A Minibinder for a DUF2283 Domain-Containing Protein, One Mutant at a Time

The target is a DUF2283 domain-containing protein from Psychromonas.

Target sequence: MKKVSFINIEDEGIDLILSFAVYDSEPSAIESLILMRTPRYELLLDDHERGVAVSFKNHEQSSLLKSVVLGTDIVEIFNQENKYILDMRHVDKDELNELEKILKKMNFDNRFTIVRPS

Starting binder, the first parent sequence: SLFKRIAESAGLEVEKESSSTAIVTANFNGDKVKFKVVPVDGELTAVVEESESEEAEDKGELFIEYLRDVLENGTDAQKQEVLQTLFGRELNQ

Predicted structure:
């Protein structure tokens, strides 16, 4: 399980971007988990290639988002290859609301599932 | 990046005609489009030269629009990727 120090959301440029600043044990060893979608220009891709690209540690390797489980304290991100379990306890509740808003914006055509436990 | 994903999906081929002119061929949904790209004082001018269908021409024009948007509004990394692929040059130019 990775701990989240903060999130960053960009939705006013070319891309929709949701970034999680994550660490395992050392808060100074921050790595990035990035969800990104480009609705205007992804039309240049084949339909099955469209959607939210998930990347970790700034690797150019990415695959499409399958689902997100939005818990109060825990967020789970699923792509084709990986499952990321994120401890959101240090993230403000207002940022969690913004997280949900950007995910809904990214999901305008229902290419991934958003699940709310309980 | 989206540029890299588009380049791979469309089988983007780039031929340098000169230091400032690139010929780009792309395949959208099985139909080829060919266009010439010329940078003019901080702006990208591009013209579709050949296309196998109206749909391929439309996709070619959308791609040109994307390239302009990246060069105007993109991050330094996005701009560098486009300029290096099309013209083999660095962002600091």
């Amino acid at each position: 399980m990775k701990k989240v120090s903060f999130i960053n959301i960009e939705d006013e440029g070319i891309d929709l971007i949701l970034s999680f600043a994550v660490y395992d044990s050392e808060p100074s060893a921050i790595e990035s988990l990035i969800l990104m979608r480009t609705p205007r220009y992804e039309l240049l891709l084949d339909d099955h290639e469209r959607g939210v690209a998930v990347s970790f540690k700034n690797h150019e390797q990415s695959s499409l988002l399958k689902s997100v489980v939005l818990g109060t304290d825990i967020v789970e991100i699923f792509n084709q290859e990986n499952k990321y379990i994120l401890d959101m306890r240090h993230v403000d509740k207002d940022e969690l609301n913004e997280l949900e808003k950007i995910l809904k914006k990214m999901n305008f055509d229902n290419r991934f599932t958003i699940v709310r436990p309980s | 990046s989206l540029f890299k994903r588009i380049a791979e999906s469309a089988g983007l081929e780039v031929e340098k005609e000169s230091s400032s002119t690139a010929i780009v061929t792309a395949n959208f949904n099985g139909d080829k489009v060919k266009f010439k790209v010329v940078p003019v004082d901080g702006e990208l001018t591009a013209v579709v030269e050949e296309s196998e269908s109206e749909e391929a021409e439309d996709k070619g024009e959308l791609f040109i629009e994307y390239l302009r948007d990246v060069l105007e509004n993109g991050t330094d990394a996005q701009k560098q990727e486009v300029l290096q692929t099309l013209f083999g040059r660095e962002l600091n130019q």

The structures and binding effects below are all computed, presumably reasonable guesses from a model, and none has been measured.

I'd be much obliged if you could tell me whether valine in place of Phe28 improves the affinity of this binder for the target.

Result: No, predicted affinity drops, and the parent sequence stays. Phe28 sits on the binder's second strand, where its ring rests against the target's Leu44. Valine keeps no steady contact with the target. The likely reason is size: the shorter side chain gives up the greasy contact.

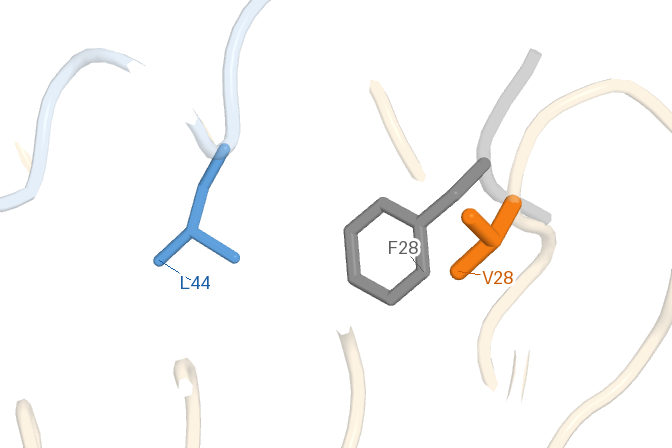
Valine in place of the binder's Phe28, near the target's Leu44, with the old side chain in gray, the new one in orange and the target in blue. The close-ups each come from a single predicted structure, whose polar contacts are dashed; some don't hold up in repeat predictions, and the text doesn't count them.

Explain whether the mutant with arginine in place of Tyr66 gains or loses affinity for the target compared with the parent sequence.

Result: It is predicted to lose affinity, so the parent sequence is kept. Tyr66, on the binder's second helix, lies against the target's Tyr41. Arginine still touches Tyr41 and adds a salt bridge with the target's Asp15. Elsewhere, though, binder Leu2 loses Tyr41, and binder Lys59 loses its contacts with Leu43 and Leu44. The new charge pair probably doesn't repay the lost aromatic ring and those contacts.

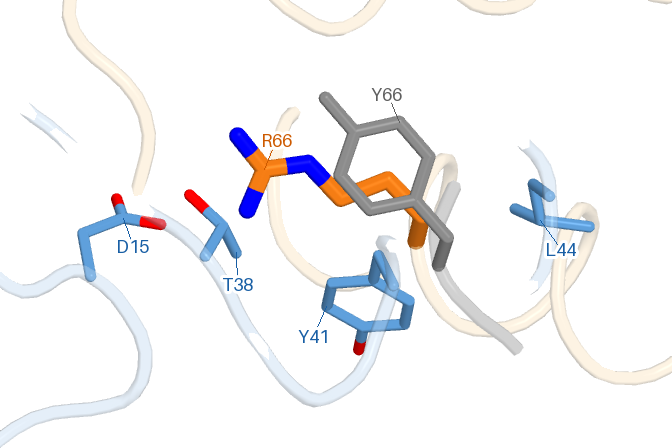
Arginine in place of the binder's Tyr66, with the target's Asp15, Thr38, Tyr41 and Leu44.

What's the binding outcome of tyrosine in place of Lys59?

Result: A predicted reduction; the parent sequence stands. Lys59, on the second helix, hydrogen-bonds to the backbone of the target's Leu43 and lies along Leu44, despite having the like-charged Arg50 nearby. Tyrosine touches both leucines but loses the hydrogen bond. Binder Ile6 also loses Leu45, and binder Gln78 loses its hydrogen bond to Asp15. Extra ring surface seems a poor trade for these polar contacts.

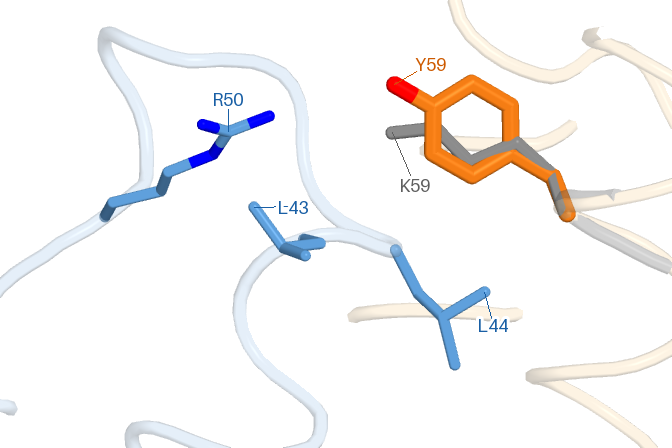
Tyrosine in place of the binder's Lys59, beside the target's Leu43, Leu44 and Arg50.

Predict the direction in which arginine in place of Phe28 shifts affinity for the target.

Result: Downward; affinity likely drops, and the parent sequence is unchanged. The phenylalanine's contact with target Leu44 gives way to a salt bridge with target Asp46. Binder Val70 gains Ile14, while Lys59 loses its contacts with Leu43 and Leu44. A charged side chain is probably a poor partner for greasy Leu44, and the salt bridge does not make up the difference.

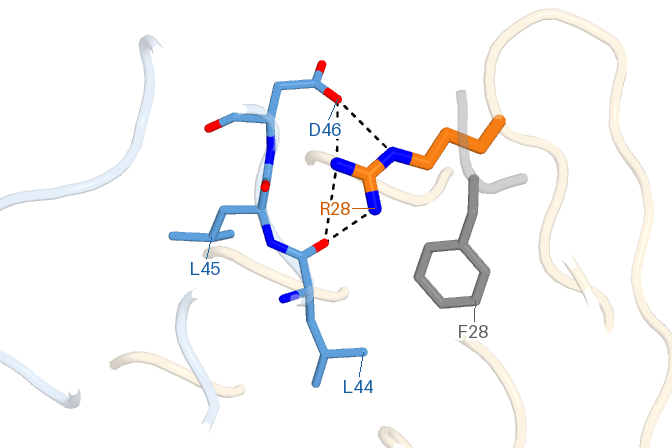
Arginine in place of the binder's Phe28, with the old binder laid onto the new pose and the target's Leu44, Leu45 and Asp46 drawn.

If the binder carried glutamine in place of Arg5, would its binding to the target get stronger?

Result: No, predicted binding would stay about the same, and the parent sequence is retained. Arg5, on the first helix, lies against the target's Leu45 and hydrogen-bonds to the backbone of Glu49. Glutamine keeps only the Leu45 contact. Two salt bridges also vanish elsewhere, Lys4 with the target's Glu60 and Asp69 with its Arg40. Perhaps these polar contacts contribute little here.

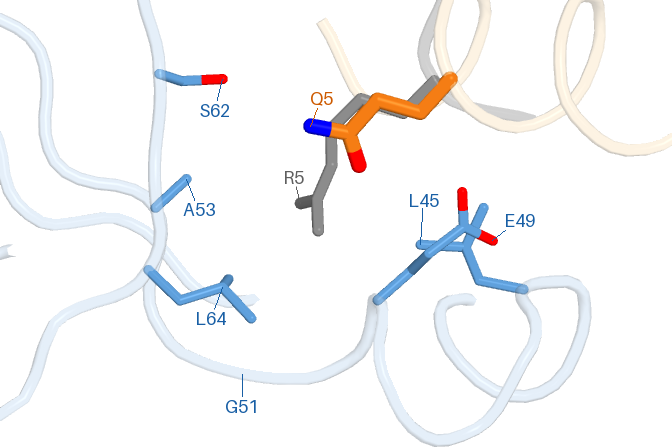
Glutamine in place of the binder's Arg5, with nearby target residues including Leu45, Glu49 and Ala53.

Does the mutant with arginine in place of Lys4 bind the target less well than the parent sequence?

Result: No, just as well, by prediction; the parent sequence remains. Lys4, on the first helix, forms a salt bridge with the target's Glu60, and arginine forms the same one. Both side chains carry a positive charge, which probably explains the even result.

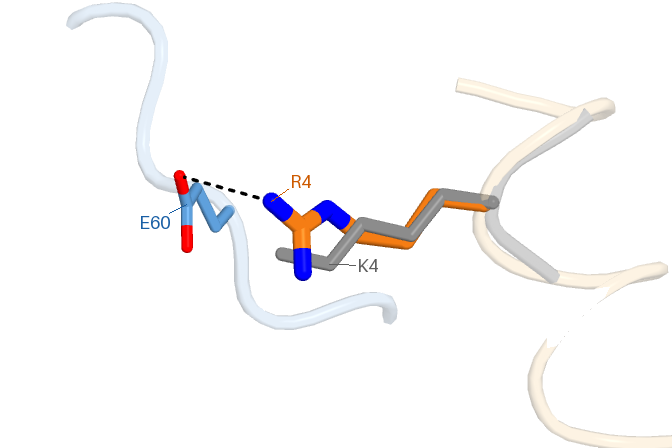
Arginine in place of the binder's Lys4, facing the target's Glu60.

I'd be much obliged if you could tell me whether a triple substitution, asparagine in place of Lys4, methionine in place of Phe28 and valine in place of Gly74, improves the affinity of this binder for the target.

Result: No, predicted affinity drops by a large margin, and the parent sequence holds. Before the change, Lys4 pairs with target Glu60, Phe28 rests against target Leu44, and Gly74, in a loop, only grazes target Ile14. Afterwards the model cannot place the binder reliably, so no new contacts can be read. Asparagine does lack the charge to pair with Glu60, but the trio can't be untangled.

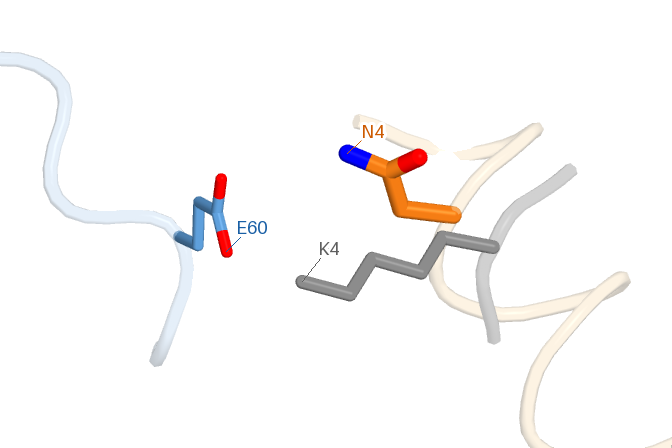
Asparagine in place of the binder's Lys4, near the target's Glu60.

Explain whether the mutant with leucine in place of Phe28 gains or loses affinity for the target compared with the parent sequence.

Result: It loses affinity, according to the prediction, and the parent sequence stays. Leucine is greasy too, yet it only brushes the target's Leu44. Binder Lys4 loses its salt bridge with Glu60, Ile6 loses Leu45, and Lys59 loses Leu44. Greasiness alone seems insufficient here; the broad aromatic ring probably matters.

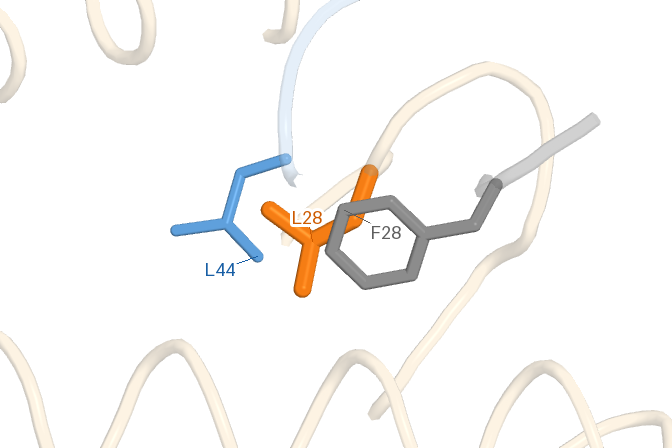
Leucine in place of the binder's Phe28, near the target's Leu44.

What's the binding outcome of tyrosine in place of Asn29?

Result: No meaningful shift is predicted, and the parent sequence is kept. Asn29, in a loop, has only slight contact with the target's Asp46. Tyrosine gains much more: hydrogen bonds to the backbone of Leu43 and Leu45 and to Arg50, plus contact with Leu45 and Asp46. Why these bring no predicted benefit, the contacts don't say.

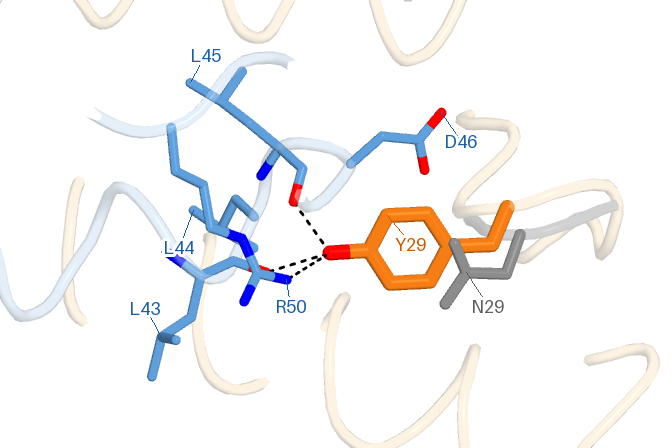
Tyrosine in place of the binder's Asn29, with the target's Leu43, Leu44, Leu45, Asp46 and Arg50.

Predict the direction in which leucine in place of Phe28, isoleucine in place of Lys59 and arginine in place of Tyr66, all together, shift affinity for the target.

Result: Sharply downward; affinity likely drops far, and the parent sequence survives. The three original residues touch target Leu44, Leu43 and Tyr41 between them. In the mutant, the binder's placement is too uncertain to read contacts. The leucine and arginine substitutions are each predicted to weaken binding alone, so a poor result fits, but isoleucine's share is unknown.

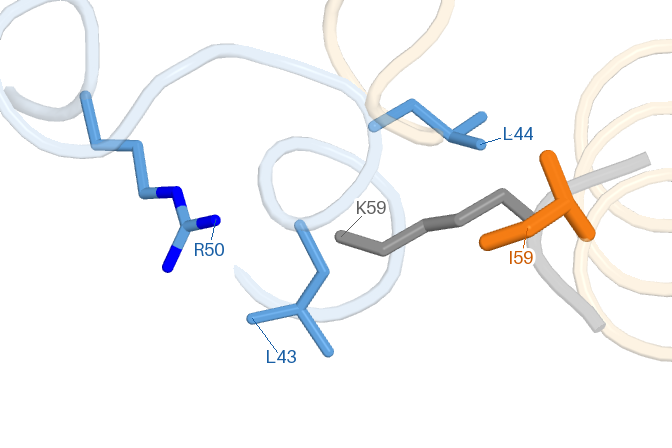
Isoleucine in place of the binder's Lys59, laid onto the earlier design's pose, with the target's Leu43, Leu44 and Arg50.

If the binder carried phenylalanine in place of Leu62, asparagine in place of Glu65 and leucine in place of Gly74, would its binding to the target get stronger?

Result: No, it would weaken greatly instead, by prediction; the parent sequence stays. On the second helix, Leu62 fits against target Tyr41 and Leu44, while Glu65 touches Tyr41 and pairs with target Arg40. The loop's Gly74 has little contact. The mutant's binding pose is unreliable. Asparagine cannot supply Glu65's charge, but no single substitution can be blamed.

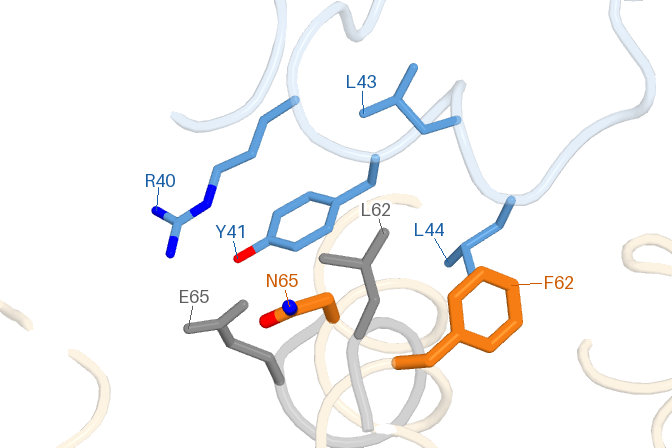
Phenylalanine in place of the binder's Leu62 and asparagine in place of Glu65, laid onto the earlier design's pose, with the target's Arg40, Tyr41, Leu43 and Leu44.

Does the mutant with isoleucine in place of Leu12, aspartate in place of Ser19 and aspartate in place of Ser20 bind the target less well than the parent sequence?

Result: No, just as well, the model suggests, and the parent sequence carries on. All three positions lie in loops without steady target contact, before or after. That distance probably explains why even two added negative charges go unnoticed.

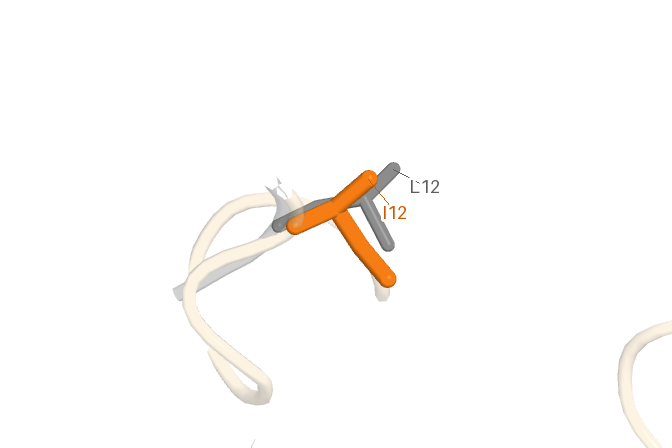
Isoleucine in place of the binder's Leu12, with no target residue close enough to be drawn.

I'd be much obliged if you could tell me whether threonine in place of Ile23 improves the affinity of this binder for the target.

Result: No, predicted affinity is steady, and the parent sequence stays. Ile23, on the second strand, has no steady contact with the target, and neither does threonine. The salt bridge between binder Asp69 and target Arg40 disappears, apparently at little cost.

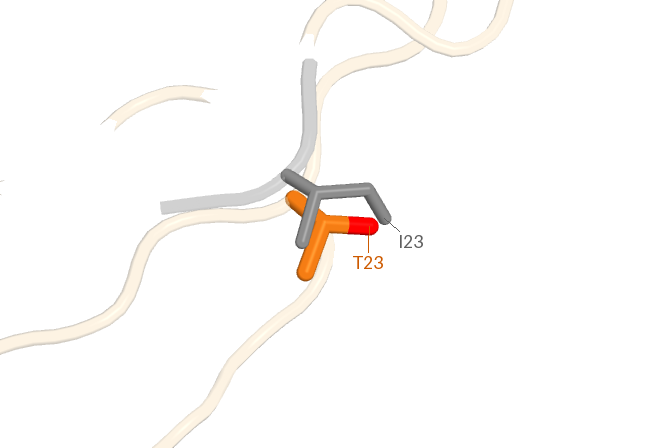
Threonine in place of the binder's Ile23, with no target residue close enough to be drawn.

Explain whether the mutant with tryptophan in place of Lys59, methionine in place of Asp69 and phenylalanine in place of Val70 gains or loses affinity for the target compared with the parent sequence.

Result: It loses a great deal of affinity, by prediction, and the parent sequence remains. All three sit on the second helix. Lys59 bonds to target Leu43; Asp69 touches Ile14, hydrogen-bonds to Tyr41 and pairs with Arg40; Val70 just reaches Ile14. No dependable pose emerges for the mutant. Two charged residues become greasy ones, which may hurt, but the shares can't be separated.

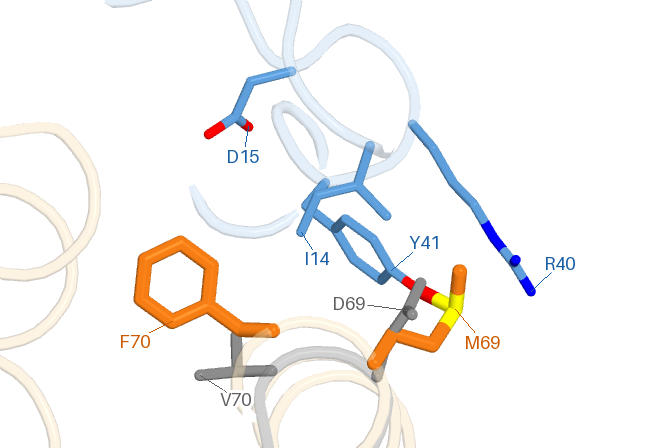
Methionine in place of the binder's Asp69 and phenylalanine in place of Val70, with the target's Ile14, Asp15, Arg40 and Tyr41.

What's the binding outcome of phenylalanine in place of Leu2, valine in place of Ala7 and aspartate in place of Glu65?

Result: A predicted improvement, and this mutant becomes the parent sequence. On the first helix, Phe2 keeps Leu2's contacts with target Thr38, Tyr41 and Leu45 and adds Glu42. Position 7 has no steady target contact either way. Asp65 loses the salt bridge with Arg40 and only skims Tyr41. Binder Tyr66 and Val70 gain Ile14, while Ile6 loses Leu45 and Lys59 loses Leu44. Phe2's larger surface may help, but the trio shares the credit.

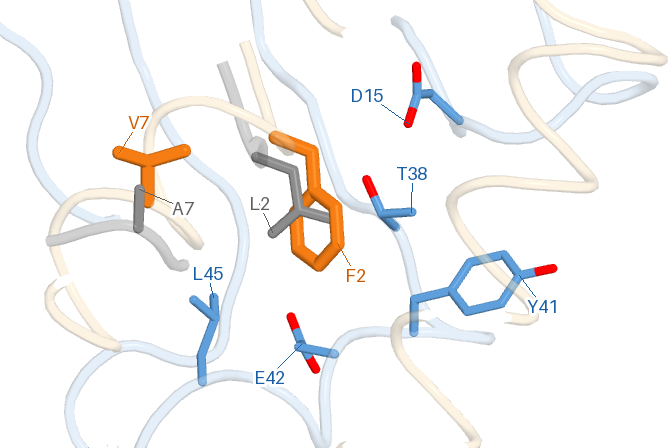
Phenylalanine in place of the binder's Leu2 and valine in place of Ala7, with the target's Asp15, Thr38, Tyr41, Glu42 and Leu45.

Predict the direction in which valine in place of Leu67 shifts affinity for the target.

Result: Upward; affinity likely rises, and this mutant replaces the parent sequence. Position 67, on the second helix, has no steady contact with the target before or after. The one gain is elsewhere: the backbone of binder Asn29 hydrogen-bonds to target Asp46. How a smaller side chain at 67 brings that about is not clear from the contacts.

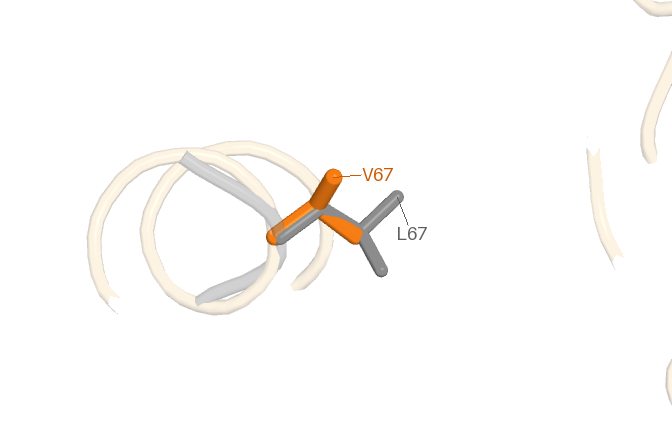
Valine in place of the binder's Leu67, with no target residue close enough to be drawn.

That last mutant is the best design overall, predicted to bind far better than the starting binder. It carries Phe2, Val7, Asp65 and Val67.

Final sequence: SFFKRIVESAGLEVEKESSSTAIVTANFNGDKVKFKVVPVDGELTAVVEESESEEAEDKGELFIDYVRDVLENGTDAQKQEVLQTLFGRELNQ

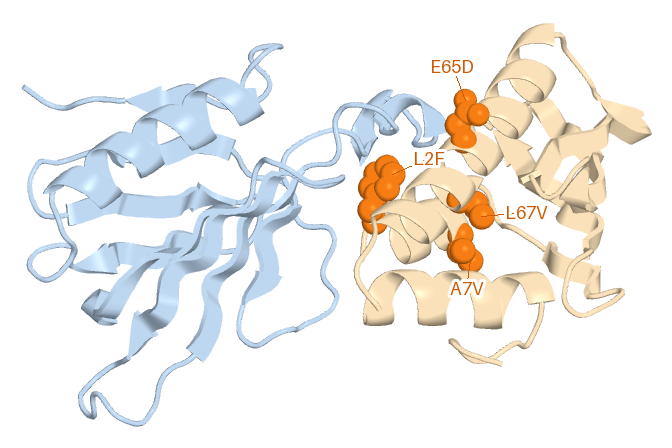
The whole final complex, target in pale blue and binder in pale orange, with the side chains that differ from the start shown as orange spheres.

What does this target want from a binder? The predictions favor a greasy, partly aromatic face against its Tyr41, Leu44 and Leu45. Phe28 is the clearest case: valine, leucine and arginine each weaken predicted binding, so keep the aromatic ring on Leu44. Tyr66 should stay aromatic against Tyr41 rather than become arginine. Phenylalanine at position 2 looks promising, though it was tried only in company. Leu62 and Phe63 also line this face, but neither was tested alone.

Around that face, keep Lys59 for its hydrogen bond to Leu43's backbone; tyrosine there is predicted to be worse. A positive charge at position 4 suits Glu60, with lysine and arginine equally good. Position 5 tolerates glutamine, and the salt bridges to Arg40 look dispensable.

Avoid trading greasy contact for a new salt bridge, and don't assume that more contacts mean stronger binding, as tyrosine at position 29 shows. Be wary of changing several contact residues at once: the predicted losses are large and hard to assign. Finally, positions away from the target can still matter, as valine at 67 suggests.